Designing a nanobody against a DUF6922 domain-containing protein from Bacillota

Target sequence: MKKTIPERFKIYFWDVNIDEIDLEKHKRFVIERILNYGDHQALFWLKENYDETMIKEAVKKSRNLTRKTARFWQAYFNLSEEEMRCFTKF

Starting nanobody, numbered sequentially along the chain: QVQLQESGGGLVQAGGSLRLSCAASGTIDSIDIMGWYRQAPGKERELVAGISSDGGAGYADSVKGRFTISRDNAKNTVYLQMNSLKPEDTAVYYCAVVTVSRGPFVERYLYWGQGTQVTVSS

All structures and binding outcomes here are computed predictions, not measurements.

Design 1. The first mutation puts arginine in place of Ser53, a CDR2 residue with no lasting contact with the target. The design ranks better than the starting nanobody and becomes the current lead, so Arg53 is carried forward. The arginine makes no stable contact either, and the differences appear in CDR3. Binder Arg108 now rests against target Asn36 and hydrogen bonds to Thr69 while leaving Asp39, and binder Phe105 comes away from target Phe72. Any benefit seems indirect, since the contacts at position 53 do not explain it.

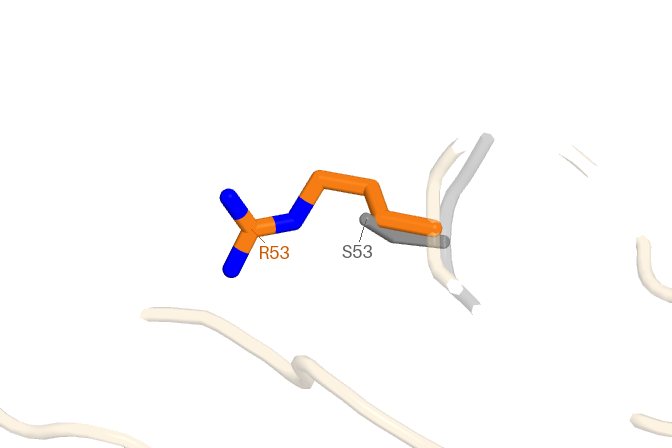
Arginine in place of Ser53, with no target residue near enough to draw; in the close-ups the old side chain is gray, the new one orange and target residues blue. Each close-up shows one of several predicted models, with close polar atoms joined by dashes; the description keeps to bonds found in a majority of the models.

Design 2. Alanine goes in place of Gly58, which lies in CDR2 and only grazes target Trp14 and Asp15. This ranks far worse than the current lead and is dropped. The prediction cannot place the nanobody on the target with confidence, so there are no new contacts to read. Alanine adds just a methyl group, which suggests that there is very little room here or that the backbone needs a shape only glycine adopts easily.

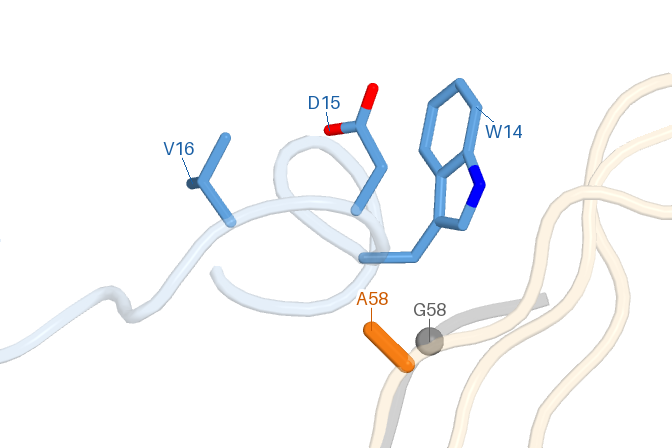
Alanine in place of Gly58, with target Trp14, Asp15 and Val16.

Design 3. Next comes serine in place of Gly50, another CDR2 glycine in light contact with target Trp14. The modelled interface deteriorates sharply, and Gly50 stays. Ser50 presses against target Ile11, and the hydrogen bonds around it are rearranged. Binder Tyr37 loses its bond to the Ile11 backbone and Gly56 its bond to Trp14, while the backbones of Leu47 and Gly58 find target Glu7 and Trp14, respectively. Binder Asp61 also ends up near the like charge of target Asp19. The added side chain probably takes up space the target needs and shifts it into a poorer fit.

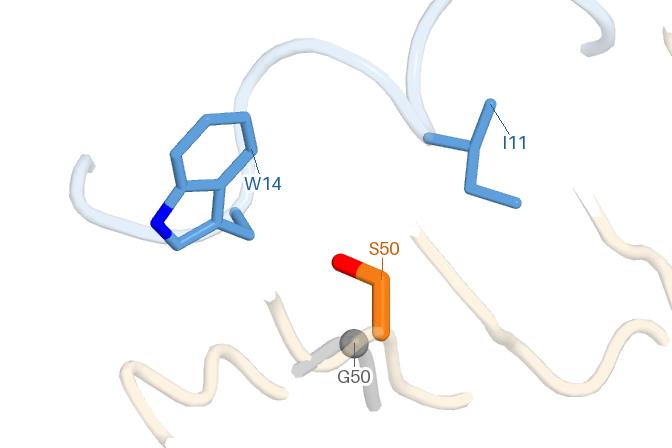
Serine in place of Gly50, with target Ile11 and Trp14.

Design 4. This design has lysine in place of Leu110, a CDR3 residue that brushes target Arg8, Ile11, Tyr12 and Asp39. The mutation is predicted to be tolerated, with no real change in rank, and the current lead keeps its leucine. Lys110 hydrogen bonds to the backbone of target Arg8. That bond may simply make up for the loss of loose hydrophobic contact, or the position may be exposed enough to accept either side chain.

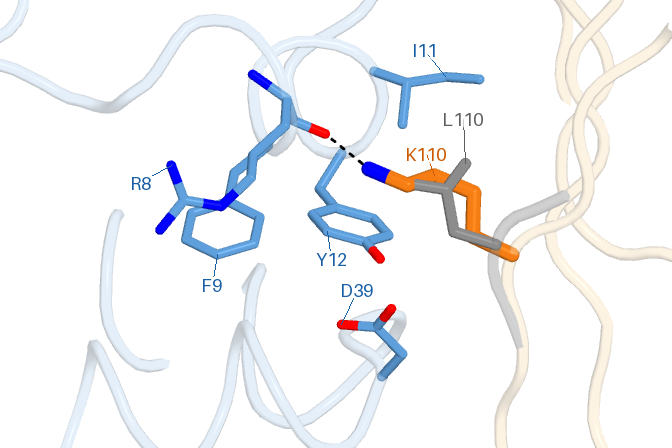
Lysine in place of Leu110, with target Arg8, Phe9, Ile11, Tyr12 and Asp39.

Design 5. In CDR1, valine is put in place of Ile33, which nestles against target Ile11, Tyr12, Trp14 and Tyr37. The modelled interaction gets much weaker, and Ile33 is retained. Valine still reaches Ile11 and Trp14 but falls short of both tyrosines. It has the same branched, hydrophobic character as isoleucine and is only one carbon smaller, so the likely problem is a gap left in a closely fitted, largely aromatic patch.

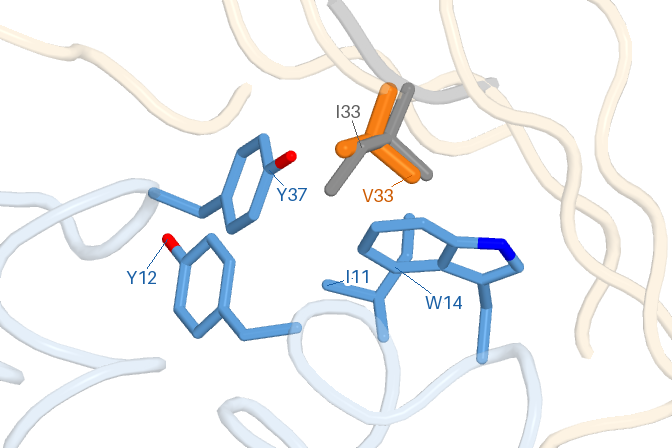
Valine in place of Ile33, with target Ile11, Tyr12, Trp14 and Tyr37.

Design 6. Here arginine stands in place of Ser52, a small CDR2 residue lying against target Trp14. The mutation is predicted to be strongly damaging and is not kept. Arg52 touches both Trp14 and target Tyr37 and hydrogen bonds to the tyrosine. However, binder Asp32 and Ile33 lose their hold on that tyrosine, and the Gly56 backbone loses its bond to Trp14. CDR3 regains contact with target Phe72 and Asp39, evidently without making up the difference. The long side chain appears to buy its own contacts by displacing those of its neighbours.

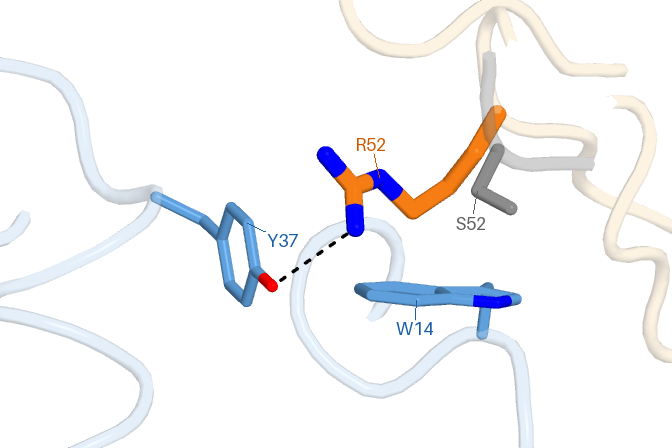
Arginine in place of Ser52, with target Trp14 and Tyr37.

Design 7. Two mutations arrive together: arginine in place of Gly56 in CDR2, and proline in place of Phe105 in CDR3. Gly56 hydrogen bonds to target Trp14 through its backbone, while Phe105 has no consistent partner in the current lead. The modelled interface improves, and this design becomes the current lead with both mutations. Arg56 preserves the backbone bond and adds a salt bridge to target Asp15, though it also comes near the positive charge of target Arg33. Pro105 just skims target Phe72. The salt bridge could help, and so could a loop stiffened by proline, but the paired change does not show which matters.

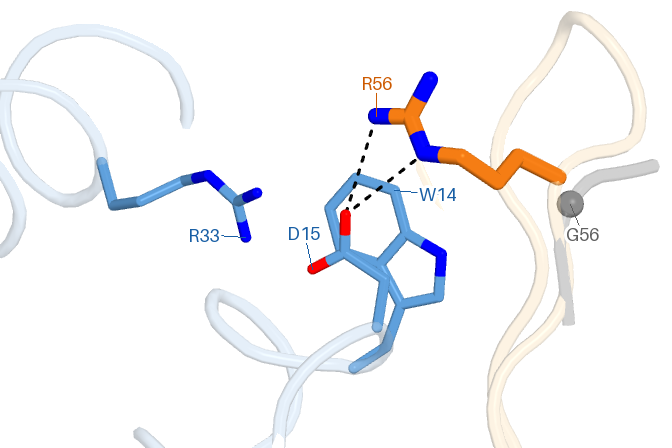
Arginine in place of Gly56, with target Trp14, Asp15 and Arg33.

Design 8. Proline is tried in place of Val106, a CDR3 residue at the edge of target Phe72. The result ranks worse than the current lead, so the valine remains. Pro106 lies against target Lys68, binder Pro105 settles onto Phe72, and binder Arg56 draws closer to target Asp15. These added contacts do not account for the decline. One possibility is that consecutive prolines restrict the loop to a less suitable shape.

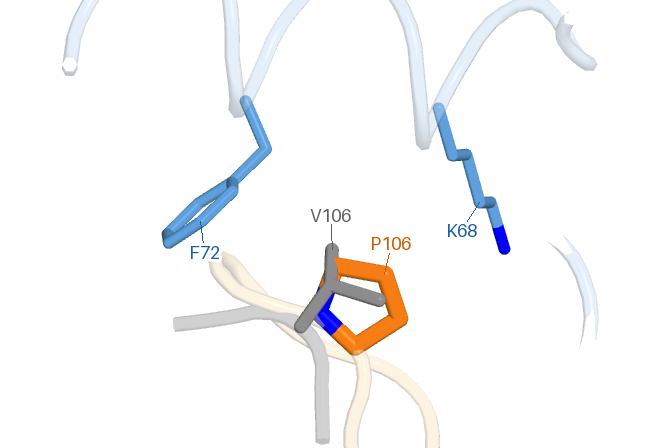
Proline in place of Val106, with target Lys68 and Phe72.

Design 9. This design combines tryptophan in place of Ala57 with leucine in place of Val98. Ala57, in CDR2, has only glancing contact with target Trp14, whereas Val98, in CDR3, sits against target Ile11 and Tyr12. The pair ranks far worse, and neither mutation is adopted. Despite its size, Trp57 only brushes Trp14 and Asp15, and binder Arg56 moves away from target Arg33. Leu98 contacts Tyr12 and target Tyr37 but gives up Ile11. Either a poorer fit in the hydrophobic patch or unhelpful bulk in CDR2 could be responsible.

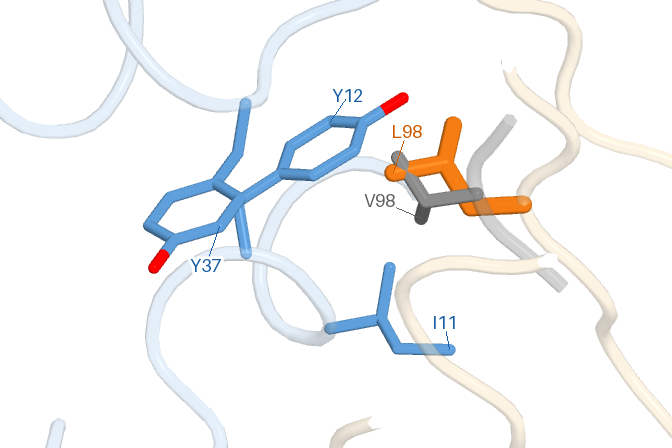
Leucine in place of Val98, with target Ile11, Tyr12 and Tyr37.

Design 10. Asparagine is introduced in place of Ser101, a CDR3 residue just within reach of target Lys68. The modelled interaction gets weaker, and the current lead is unchanged. Asn101 has no persistent contact with the target. So little is lost that the contacts hardly explain the result, though the smaller serine may suit this part of the loop better.

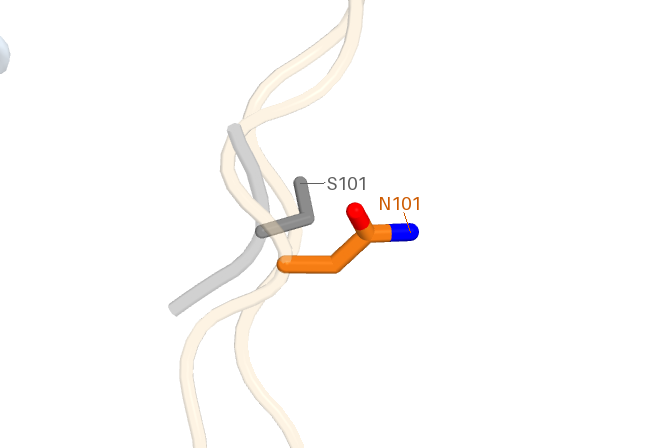
Asparagine in place of Ser101, with no target residue near enough to draw.

Design 11. The mutation is glutamine in place of Tyr109, which sits in CDR3 and lightly touches target Asp39. It is predicted to be damaging, so Tyr109 stays. Glutamine keeps the same faint contact, but elsewhere binder Asp32 separates from target Tyr37 and binder Arg108 loses its hydrogen bond to target Thr69. Binder Arg56 also moves away from target Arg33. The aromatic ring may support the arrangement of the binding loops, including the adjacent Arg108, more than it engages the target itself.

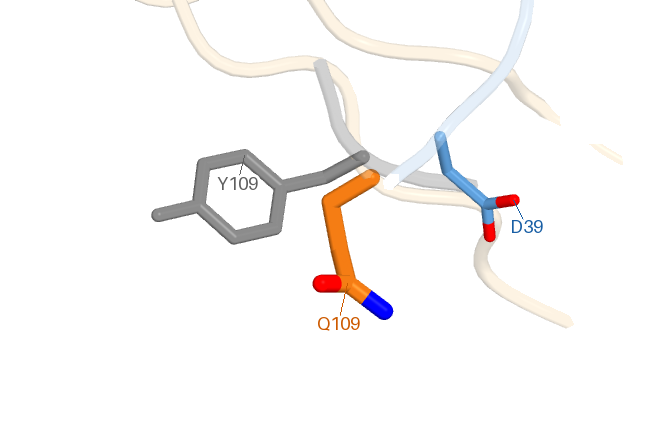
Glutamine in place of Tyr109, with target Asp39.

Design 12. Threonine goes in place of Val100, a CDR3 residue in marginal contact with target Lys68. The swap is predicted to be advantageous, and Thr100 joins the current lead. Its own contact with Lys68 remains slight, but the backbones of binder Ser101 and Arg102 now hydrogen bond to that lysine. Binder Arg108 also gains a bond to the backbone of target Leu35. Threonine has nearly the shape of valine, with a hydroxyl replacing a methyl, and this added polarity may help the loop settle where its backbone can meet Lys68.

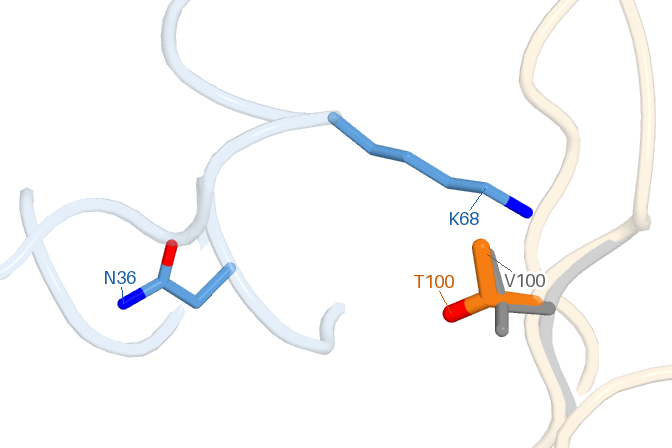
Threonine in place of Val100, with target Asn36 and Lys68.

Design 13. This one has lysine in place of Gly58, the CDR2 glycine that skirts target Trp14 and Asp15. The design ranks far worse, and the glycine is kept. Lys58 lies against both target residues but forms no salt bridge with the aspartate, and binder Arg108 loses its bond to the target Leu35 backbone. Since tiny alanine and long, charged lysine both fare badly, the likely difficulty is having a side chain here at all.

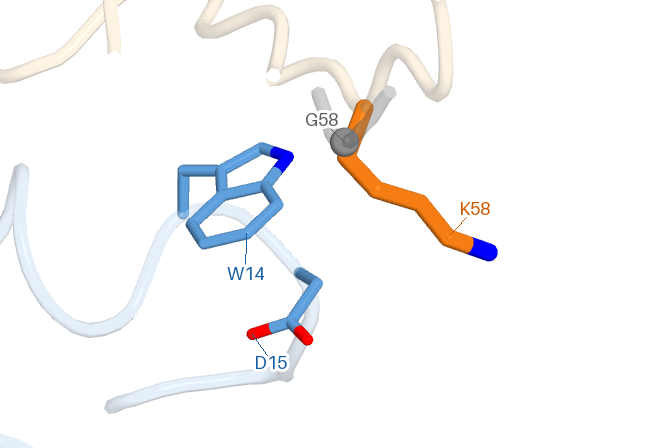
Lysine in place of Gly58, with target Trp14 and Asp15.

Design 14. Valine is put in place of Arg108. This CDR3 arginine lies along target Asn36, Tyr37 and Gly38, and hydrogen bonds to Thr69 and to the backbones of Leu35 and Asn36. The modelled interface deteriorates severely, so Arg108 stays. Val108 touches only Gly38 and Asp39, with none of those hydrogen bonds. Binder Val98 also loses contact with target Tyr37, and the Ser101 backbone lets go of target Lys68. The arginine probably anchors CDR3 by offering hydrogen bond donors to the exposed carbonyls at the end of a target helix, which a short hydrophobic side chain cannot do.

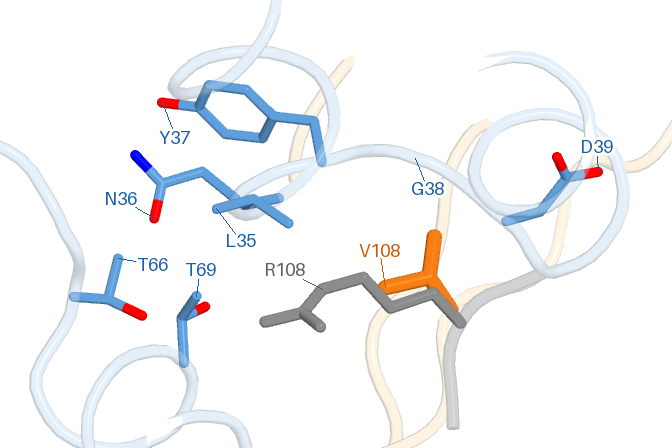
Valine in place of Arg108, with target Leu35, Asn36, Tyr37, Gly38, Asp39, Thr66 and Thr69.

Design 15. Leucine takes the place of Arg56, the CDR2 residue that bonds to target Trp14 through its backbone, forms a salt bridge with Asp15 and sits near Arg33. The design ranks about level with the current lead, which keeps its arginine. Leu56 holds on to the backbone bond and rests against Asp15. The salt bridge therefore looks dispensable, perhaps because repulsion from target Arg33 offsets it or because the leucine's contact serves equally well.

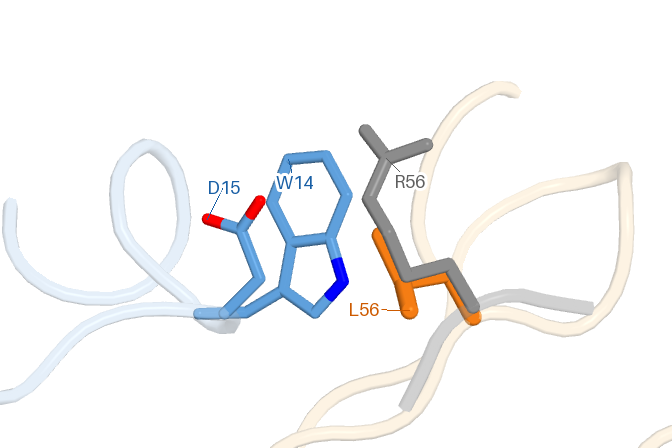
Leucine in place of Arg56, with target Trp14 and Asp15.

Design 16. Tyrosine is introduced both in place of Ser52, which lies against target Trp14 in CDR2, and in place of Thr100, which grazes target Lys68 in CDR3. The modelled interaction gets far weaker, and both mutations are discarded. Tyr52 contacts Trp14 and target Tyr37, and Tyr100 leans on Lys68. Meanwhile, binder Asp32 and Val98 lose target Tyr37, and the salt bridge from binder Arg56 to target Asp15 breaks. The pattern resembles the apparent crowding by arginine at position 52, although Tyr100 may share the blame.

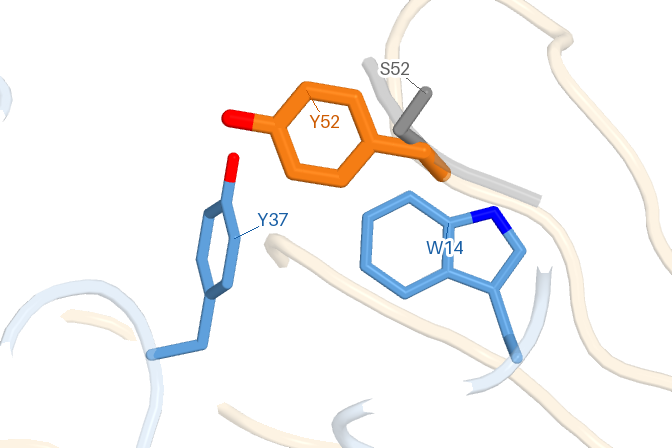
Tyrosine in place of Ser52, with target Trp14 and Tyr37.

The best overall is design 12, which carries Arg53, Arg56, Thr100 and Pro105. It ranks far better than the starting nanobody, and its interface is predicted with confidence.

Final sequence: QVQLQESGGGLVQAGGSLRLSCAASGTIDSIDIMGWYRQAPGKERELVAGISRDGRAGYADSVKGRFTISRDNAKNTVYLQMNSLKPEDTAVYYCAVVTTSRGPPVERYLYWGQGTQVTVSS

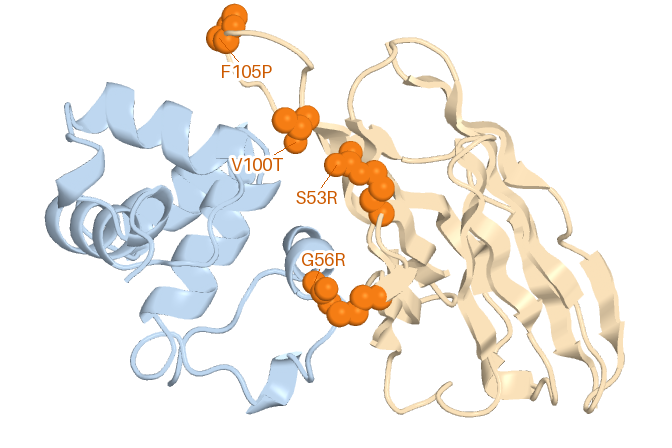
The whole final complex, with the target in pale blue, the binder in pale orange and the side chains that differ from the start as orange spheres.

For this target, the predictions favor a closely fitted hydrophobic centre over Ile11, Tyr12, Trp14 and Tyr37. Binder Ile33 spans this patch and needs its full length, with Val98 and Asp32 alongside. The framework contributes too: binder Leu47 covers target Lys10 and Ile11, and binder Tyr37 hydrogen bonds to the target backbone at Glu7, Arg8 and Ile11.

Around target Trp14, the predictions favor small binder residues, with glycine at 50 and 58 and serine at 52. Position 56 accepts arginine or leucine, both keeping the backbone bond to Trp14. Arginine is preferred to serine at 53, though it has no direct partner.

In CDR3, they favor a long hydrogen bond donor, arginine, at 108 to reach target Leu35, Asn36 and Thr69, with tyrosine beside it at 109. Small polar residues suit 100 and 101, where the loop backbone meets target Lys68, and position 110 takes leucine or lysine. The changes to avoid are shortening Ile33 or Arg108, following Pro105 with another proline, and enlarging positions 50, 52 or 58, even when the larger side chain makes new contacts of its own.